Substitutions in an antibody Fv against a Paenibacillus lipocalin-like protein

Target, a lipocalin-like domain-containing protein from Paenibacillus (possibly one domain of it): MKQLQKEVFGIWRHSYEEDDEDITVFRPAGYSFAPSRGRDRLEIKPDGTFERSVPARGDGLDTISGEWKLEENNQIKFNYDSKGSSPQKVEITECSDDILKVRKV

Starting antibody Fv: VH: EVQLLESGGGLVQPGGSLRLSCAASGFTISKNHMSWVRQAPGKGLEWVSAILPVSGDTYYADSVKGRFTISRDNSKNTLYLQMNSLRAEDTAVYYCAKGGVYLDYWGQGTLVTVSS VL: DIQMTQSPSSLSASVGDRVTITCRASQSVSDLFNWYQQKPGKAPKLLIYAVDYLHSGVPSRFSGSGSGTDFTLTISSLQPEDFATYYCQQFYYNERLTFGQGTKVEIK

Predicted structure:
């Protein structure tokens, strides 16, 4: 059975250039990204909570938080604090201190 | 500062019921994983139950499933453990804890004794 | 269920000694692996979470390591206030968690 690695904890930025089919790619906050209009920020915390930030119109950020739950087969379910937001479940396909790859399930 | 205060422990006969309370201050219960952990006299720690902050989903150890119910009253910032069909092996100090993945703050516990 | 076996069950050591406590899981577990200290008559206190992160206020003489099935708590230089029982704890999917049976540390 695949096991959650501690490298998953921390701040991740969406590297949409590396996405492939159903795989979403994240790089650490310090990664040298190409210029873009904005990148989603995902912070996964070891206490079972998370934050996601997306660029808002104007100069602000929209931050959404919630809980994550570890499920079988190296899957994580995200439940958002805001009502009306559907839960999101992903499988971790690759995790190191340099990259996080997930597949929507 | 985070504080947790359990209450409601006492002596109860087998088959009886008891409700434990845990008053929390310094943080919001509805924003945190919350757990109950017990420790039988002279024994180690046993996780009992948890409630998740967003979904409100509840989880139980097999030894208490169907008999115990974790709940919370967010307006009172209070966690509860309803214990039914109590058995002698439920005798323990019951701790309320902030957390579910790791338990970073604990109350001082309340003793539940199940004896004829 | 996953069984957690701590070694040793108890130990006696002198102030200044290096103390190592190990915890073995019956099968591979995640890095959601934690250590607690409990003094007599008191509630447990979190020391280390996620294998090797020190909880706020925990002295740097405490450290953690390990992965998979084998995890270790080390006290680099034992102090008189470290007399306690130590528990490892793993977190498993579907919010299951299991504690080790404990290791009692006695200081002369």
């Amino acid at each position: 059975m695949k096991q959650l690695q501690k490298e998953v904890f921390g701040i991740w930025r969406h590297s949409y250039e590396e996405d492939d089919e159903d795989i979403t790619v994240f790089r650490p906050a310090g990664y040298s990204f190409a210029p873009s209009r904005g990148r989603d920020r995902l912070e996964i915390k070891p206490d079972g909570t998370f934050e996601r930030s997306v660029p808002a119109r104007g100069d602000g950020l929209d931050t959404i938080s919630g809980e994550w739950k570890l499920e079988e087969n190296n899957q994580i379910k995200f439940n958002y604090d805001s009502k009306g937001s559907s839960p999101q479940k992903v499988e971790i396909t690759e995790c190191s201190d340099d990259i996080l790859k997930v597949r929507k399930v | 500062e985070v504080q947790l205060l359990e209450s409601g422990g006492g002596l109860v006969q087998p088959g009886g019921s008891l409700r434990l309370s845990c008053a929390a201050s310094g943080f919001t219960i509805s924003k945190n994983h919350m757990s109950w952990v017990r420790q039988a006299p002279g024994k180690g720690l046993e996780w009992v139950s948890a409630i998740l902050p967003v979904s409100g989903d509840t989880y139980y150890a097999d030894s208490v499933k169907g008999r115990f119910t974790i709940s919370r009253d967010n307006s009172k910032n209070t966690l509860y453990l309803q214990m039914n069909s109590l058995r002698a092996e439920d005798t323990a100090v019951y701790y309320c804890a902030k957390g579910g993945v790791y338990l970073d703050y604990w109350g001082q516990g309340t003793l539940v004794t199940v004896s004829s | 269920d996953i069984q957690m076996t701590q070694s040793p069950s108890s130990l006696s050591a002198s102030v200044g000694d290096r103390v190592t406590i190990t915890c073995r899981a019956s099968q591979s577990v995640s890095d959601l692996f934690n250590w607690y200290q409990q003094k007599p008559g008191k509630a447990p206190k979190l020391l280390i979470y996620a294998v090797d992160y020190l909880h706020s206020g925990v002295p740097s003489r405490f450290s953690g390591s390990g992965s998979g099935t084998d995890f270790t708590l080390t006290i680099s230089s034992l102090q008189p206030e470290d007399f306690a029982t130590y528990y490892c704890q793993q977190f498993y999917y579907n919010e299951r968690l299991t504690f080790g049976q404990g290791t009692k540390v006695e200081i002369k």

The site on the target combined an N-terminal stretch (Q3 to E7, and F9), the P46 to T49 segment, a strand running from G66 to E72, and N79 to D81. In the starting model, the heavy chain lay mainly against target P46 to G48, E67 and K69, and the light chain against the N-terminal stretch, W68 and L70 to E72. Residues are numbered sequentially along each chain, without a standard antibody scheme.

All structures and effects described here were computed, and none was confirmed by experiment. Each round was compared with the template, meaning the best design up to that point.

Round 1. The predicted effect of light-chain Y93R on affinity was strongly detrimental. The tyrosine, in CDR-L3, had packed against target M1, L70, E71 and E72 and hydrogen-bonded to E72. Arginine might seem a natural partner for two glutamates, but the variant could not be placed reliably on the target. This suggested that the ring's packing mattered more than a complementary charge. The starting design remained the template.

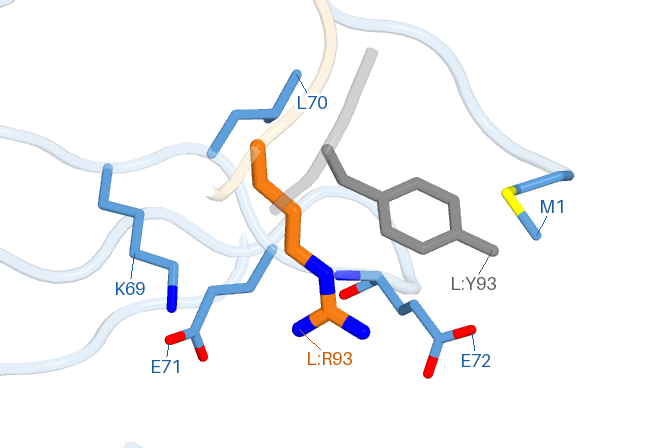
Light-chain Y93R overlaid on the template's pose near target L70, E71 and E72, with the old side chain gray, the new one orange and target residues blue. In every panel, a dashed line is a polar contact in that particular model; the text goes by what most predictions agree on, which may be fewer bonds.

Round 2. When heavy-chain L52Y was introduced into the template, predicted binding improved. The leucine, in CDR-H2, had packed only against target E67, whereas tyrosine reached both E67 and K69. Heavy-chain D57 gained a salt bridge to target K69 and light-chain V51 met target K6, although heavy-chain Y59 lost its packing on that same K69. A flat ring can cover the aliphatic stems of glutamate and lysine, which probably contributed. This variant became the template.

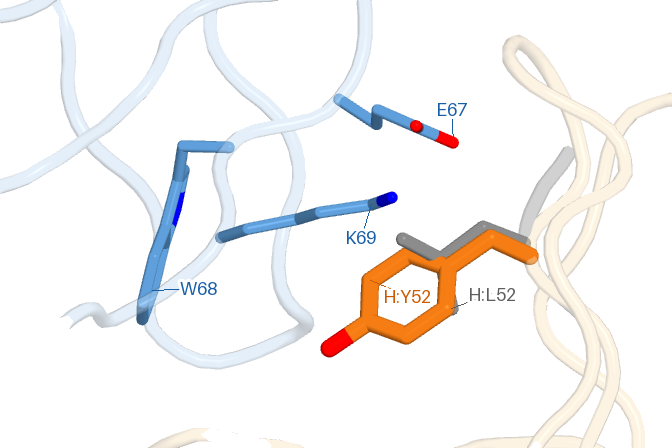
Heavy-chain L52Y beside target E67, W68 and K69.

Round 3. Heavy-chain P53F was predicted to be neutral for binding. The CDR-H2 proline had only grazed target E67, while phenylalanine packed against T49 and E67 and hydrogen-bonded to E67 through its backbone. Further contacts appeared, including a salt bridge from heavy-chain K31 to target D81. The added contacts did not translate into a better outcome, and proline was kept.

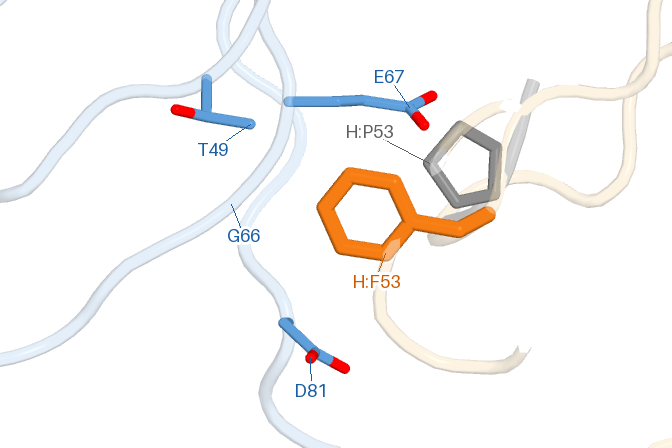
Heavy-chain P53F with target T49, G66, E67 and D81.

Round 4. The complex bearing heavy-chain P53F and light-chain F33L was likely about as tight as the template's. The new phenylalanine again met target T49 and made its backbone hydrogen bond to E67. Light-chain position 33, in CDR-L1, had no persistent target contact with either side chain, though light-chain A50 and V51 lost their packing on target F9 and K6. Comparison with round 3 suggested that F33L made little difference. Neither substitution was retained.

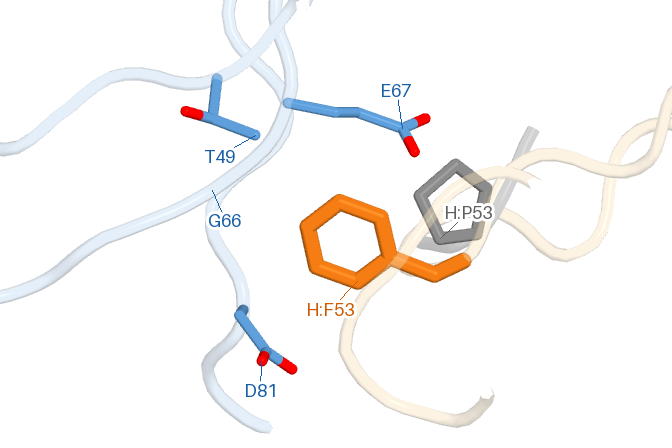
Heavy-chain P53F, from the paired variant, near target T49, E67 and D81.

Round 5. For heavy-chain V54P with light-chain Y92G, the computed effect on affinity was severely detrimental. The valine had packed against target G66, E67, N79 and D81 and made a backbone hydrogen bond to E67, while the tyrosine had only brushed target M1 and Q3. No dependable binding mode emerged for the variant. Proline restricts a backbone and glycine loosens it, so either loop could have been disturbed. The pair was dropped.

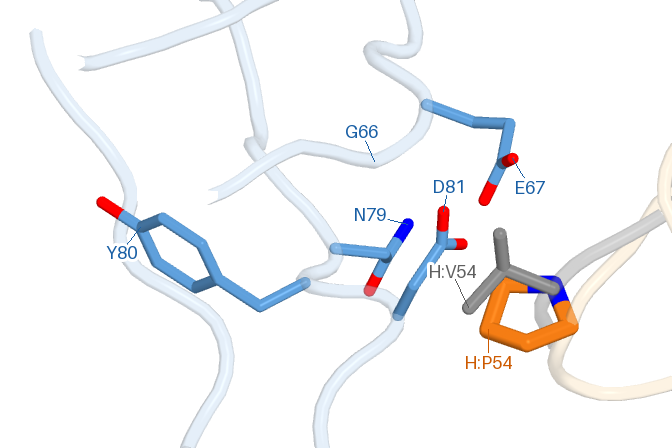
Heavy-chain V54P with target G66, E67, N79 and D81.

Round 6. When light-chain Y53W/F91K was introduced, modelled binding weakened sharply. The CDR-L2 tyrosine had lightly touched target K6 and F9, and the CDR-L3 phenylalanine had lightly touched target L70. The variant's position on the target was uncertain, leaving no new contacts to interpret. A charge beside that leucine or a bulkier ring at position 53 could each have been costly. The template was unchanged.

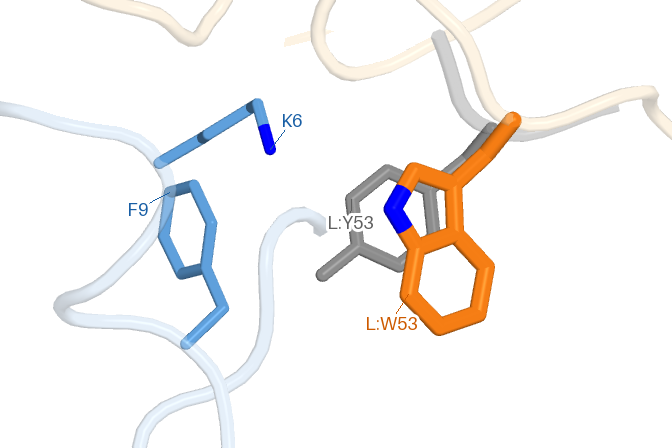
Light-chain Y53W overlaid on the template's pose beside target K6 and F9.

Round 7. Heavy-chain Y59D with light-chain S30N was predicted to be highly unfavorable for binding. The CDR-H2 tyrosine had been in slight contact with target K69, and aspartate formed no lasting contact despite its opposite charge. In CDR-L1, serine had packed against target L4, but asparagine met Q3 instead. Light-chain D31 lost its hydrogen bond to the target K6 backbone, and heavy-chain V101 and Y102 lost their packing on target D47. Despite a few new contacts, the interface seemed to have shifted for the worse, through either substitution or both. They were discarded.

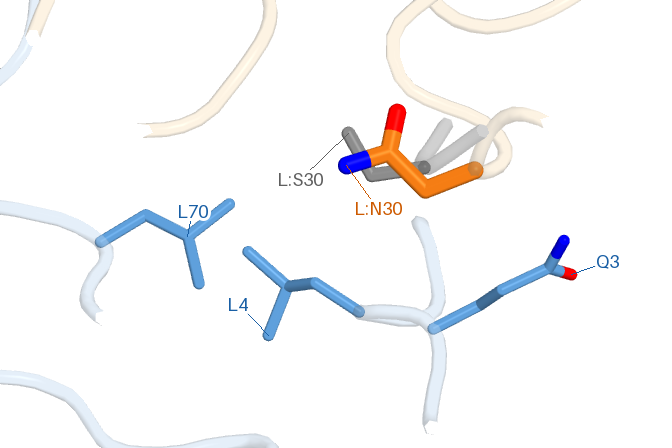
Light-chain S30N near target Q3, L4 and L70.

Round 8. The complex bearing heavy-chain V54R and light-chain Y93N was likely much looser than the template's. Arginine kept the backbone hydrogen bond to target E67, but of the valine's four packing partners it retained only D81. Neighboring heavy-chain S55 lost both of its hydrogen bonds to target E67. Asparagine barely reached target L70 and E72 and lacked the tyrosine's hydrogen bond. Both ends of the target strand were thus held less closely, and the cost could not be divided between the substitutions. Neither was kept.

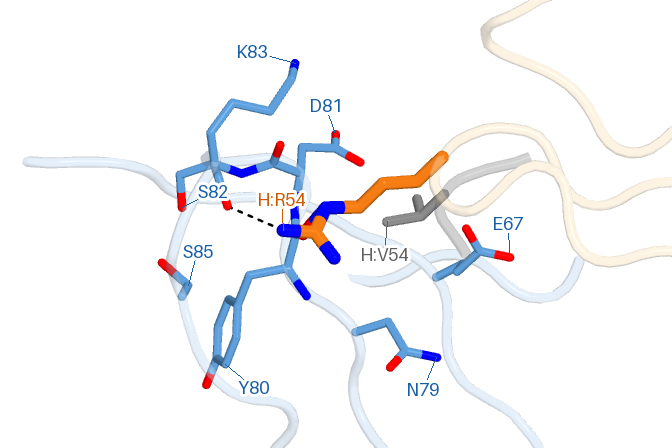
Heavy-chain V54R with target E67, N79, Y80 and D81.

Round 9. The expected effect of light-chain Y92R on affinity was strongly detrimental. This CDR-L3 tyrosine had made only marginal contact with target M1 and Q3, yet its replacement left the complex without a reliable arrangement. Those contacts did not explain so large a loss. The ring may have supported the loop's shape, which would also fit the glycine variant in round 5. Tyrosine stayed.

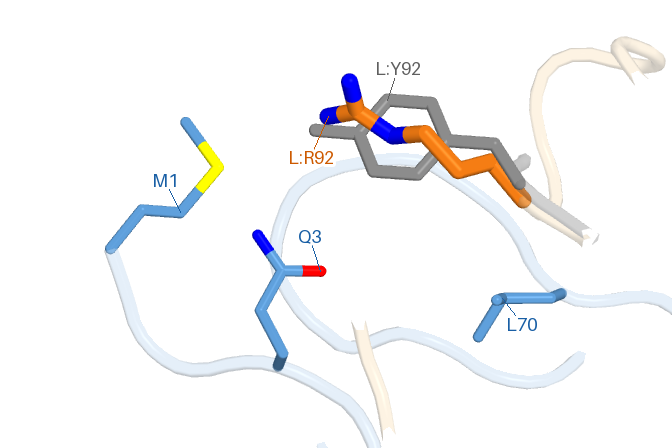
Light-chain Y92R overlaid on the template's pose near target M1, Q3 and L70.

Round 10. When heavy-chain V101I and light-chain Y53R were introduced together, predicted binding improved. In CDR-H3, valine had packed against target D47, whereas the slightly longer isoleucine packed against W68, a better match for a nonpolar side chain. In CDR-L2, the tyrosine's faint contacts with target K6 and F9 gave way to a hydrogen bond from arginine to the F9 backbone. Light-chain D52 lost its salt bridge to target K6. Either new contact could have supplied the gain, and both substitutions entered the template.

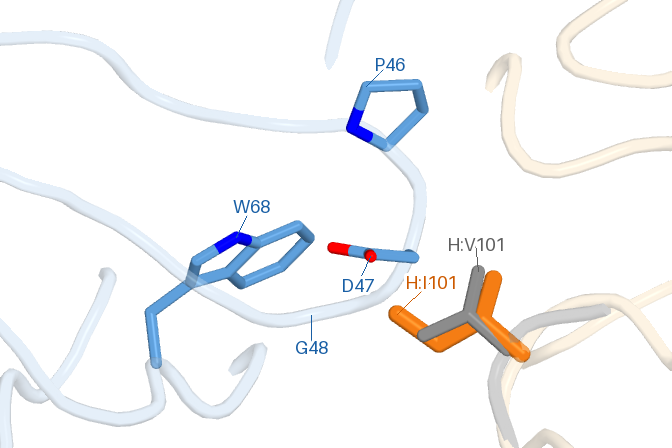
Heavy-chain V101I with target P46, D47, G48 and W68.

Round 11. Heavy-chain Y102R with light-chain S30R was computed to be very unfavorable for binding. The CDR-H3 tyrosine had packed against target P46 and D47, and the serine against target L4. With two arginines, the Fv had no well-defined placement. Losing a ring against proline and crowding the serine's position were both plausible causes. The template was kept.

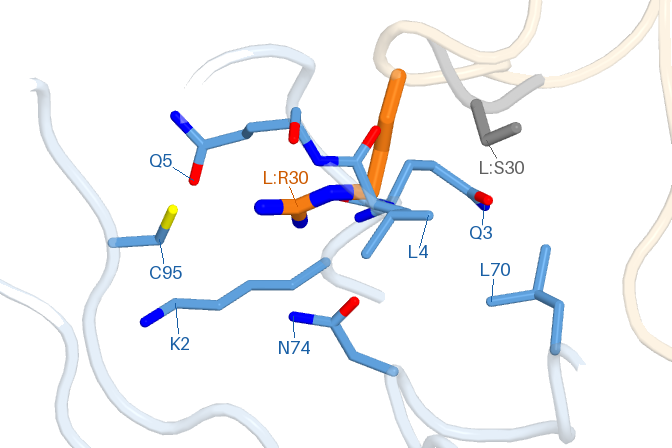
Light-chain S30R overlaid on the template's pose near target Q3, L4 and Q5.

Round 12. The complex bearing heavy-chain L103F was likely tighter than the template's. Neither side chain at this CDR-H3 position made sustained contact with the target. The differences appeared around target K69, whose salt bridge passed from heavy-chain D57 to light-chain E95, while heavy-chain Y59 exchanged a hydrogen bond for packing. The benefit was presumably indirect, perhaps through support of the loop or the pairing of the two chains. L103F was carried forward.

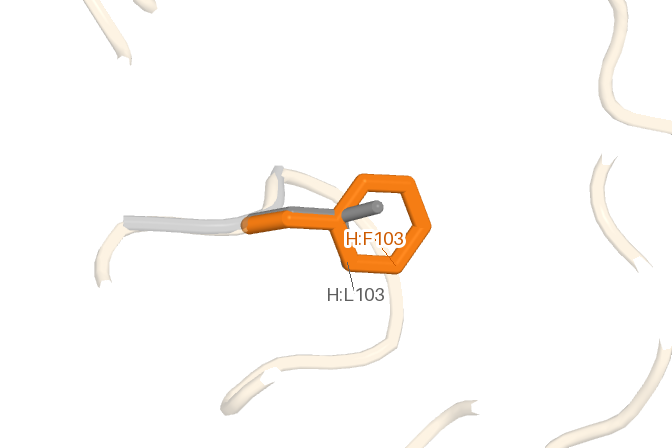
Heavy-chain L103F, with no target residue close enough to be drawn.

Round 13. The modelled effect of light-chain S30H on affinity was severely detrimental. Serine had rested against target L4, and the histidine variant yielded no trustworthy complex. Unlike rounds 7 and 11, this round changed position 30 alone. All three larger residues appeared in much poorer designs, suggesting that a small side chain let light-chain D31 approach the target backbone. Serine was retained.

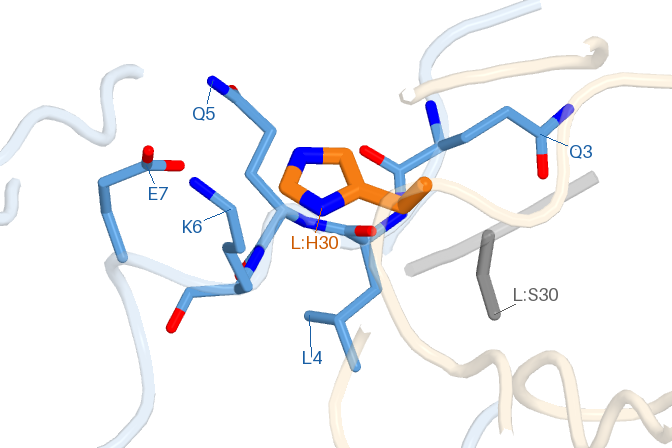
Light-chain S30H overlaid on the template's pose beside target Q3, L4, Q5 and K6.

Round 14. When light-chain L32F was introduced, predicted binding weakened greatly. The CDR-L1 leucine had packed against target L4, F9 and W68, and phenylalanine kept all three and added L70. However, light-chain S30 moved from target L4 to Q3, and heavy-chain V54 lost target D81. The ring may have been too large for this hydrophobic patch, displacing the Fv even as it touched more residues. The substitution was rejected.

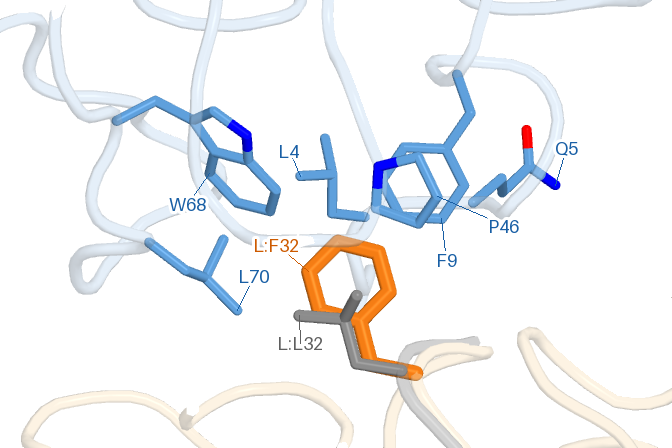
Light-chain L32F among target L4, F9, W68 and L70.

Round 15. Heavy-chain Y52D was predicted to be strongly unfavorable for binding. Tyrosine had spanned target E67 and K69, and with aspartate no convincing complex was obtained. A short acidic side chain would lose that packing and could repel E67, consistent with the better results for both leucine and tyrosine. The template stood.

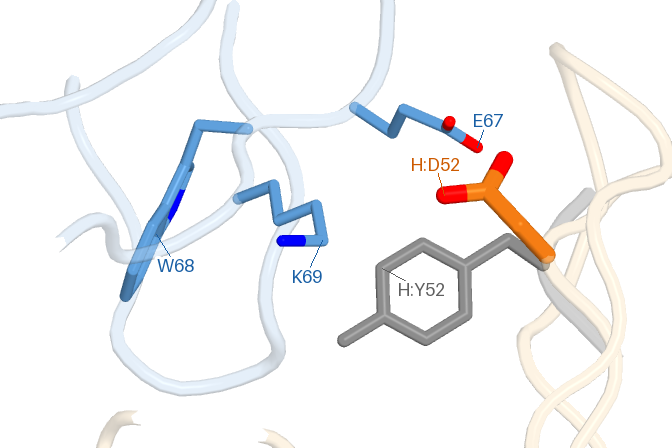
Heavy-chain Y52D overlaid on the template's pose near target E67, W68 and K69.

The best design overall came from round 12 and carried heavy-chain L52Y/V101I/L103F and light-chain Y53R. Its predicted binding was far better than that of the starting Fv. Its interface was modelled with confidence and again included the salt bridge from light-chain D52 to target K6.

Final Fv: VH: EVQLLESGGGLVQPGGSLRLSCAASGFTISKNHMSWVRQAPGKGLEWVSAIYPVSGDTYYADSVKGRFTISRDNSKNTLYLQMNSLRAEDTAVYYCAKGGIYFDYWGQGTLVTVSS VL: DIQMTQSPSSLSASVGDRVTITCRASQSVSDLFNWYQQKPGKAPKLLIYAVDRLHSGVPSRFSGSGSGTDFTLTISSLQPEDFATYYCQQFYYNERLTFGQGTKVEIK

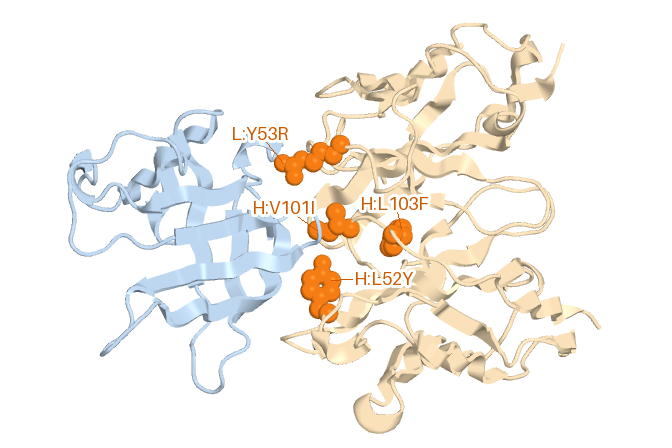
The whole final complex, with the target pale blue, the binder pale orange and the side chains that differ from the start as orange spheres.

Against this target, the predictions favored close packing along the G66 to E72 strand. That meant an aromatic ring at heavy-chain 52 across target E67 and K69, compact heavy-chain V54 and hydrogen-bonding S55 beside target E67, and tyrosine at light-chain 93 against target L70 to E72. At the N-terminal stretch, they favored a small residue at light-chain 30, the backbone hydrogen bonds made with light-chain D31, and leucine at light-chain 32 against target L4, F9 and W68. Heavy-chain I101 on target W68 and light-chain R53 at the target F9 backbone were favored as a pair, and heavy-chain Y102 continued to cover target P46 and D47. With little or no direct contact, aromatic residues were also preferred at heavy-chain 103 and light-chain 92.

The predictions argued against enlarging light-chain 30 or 32, placing an acid at heavy-chain 52, or trading the light-chain tyrosines at 92 and 93 for arginine. Neither a nearby opposite charge nor an extra contact was enough to ensure better predicted binding.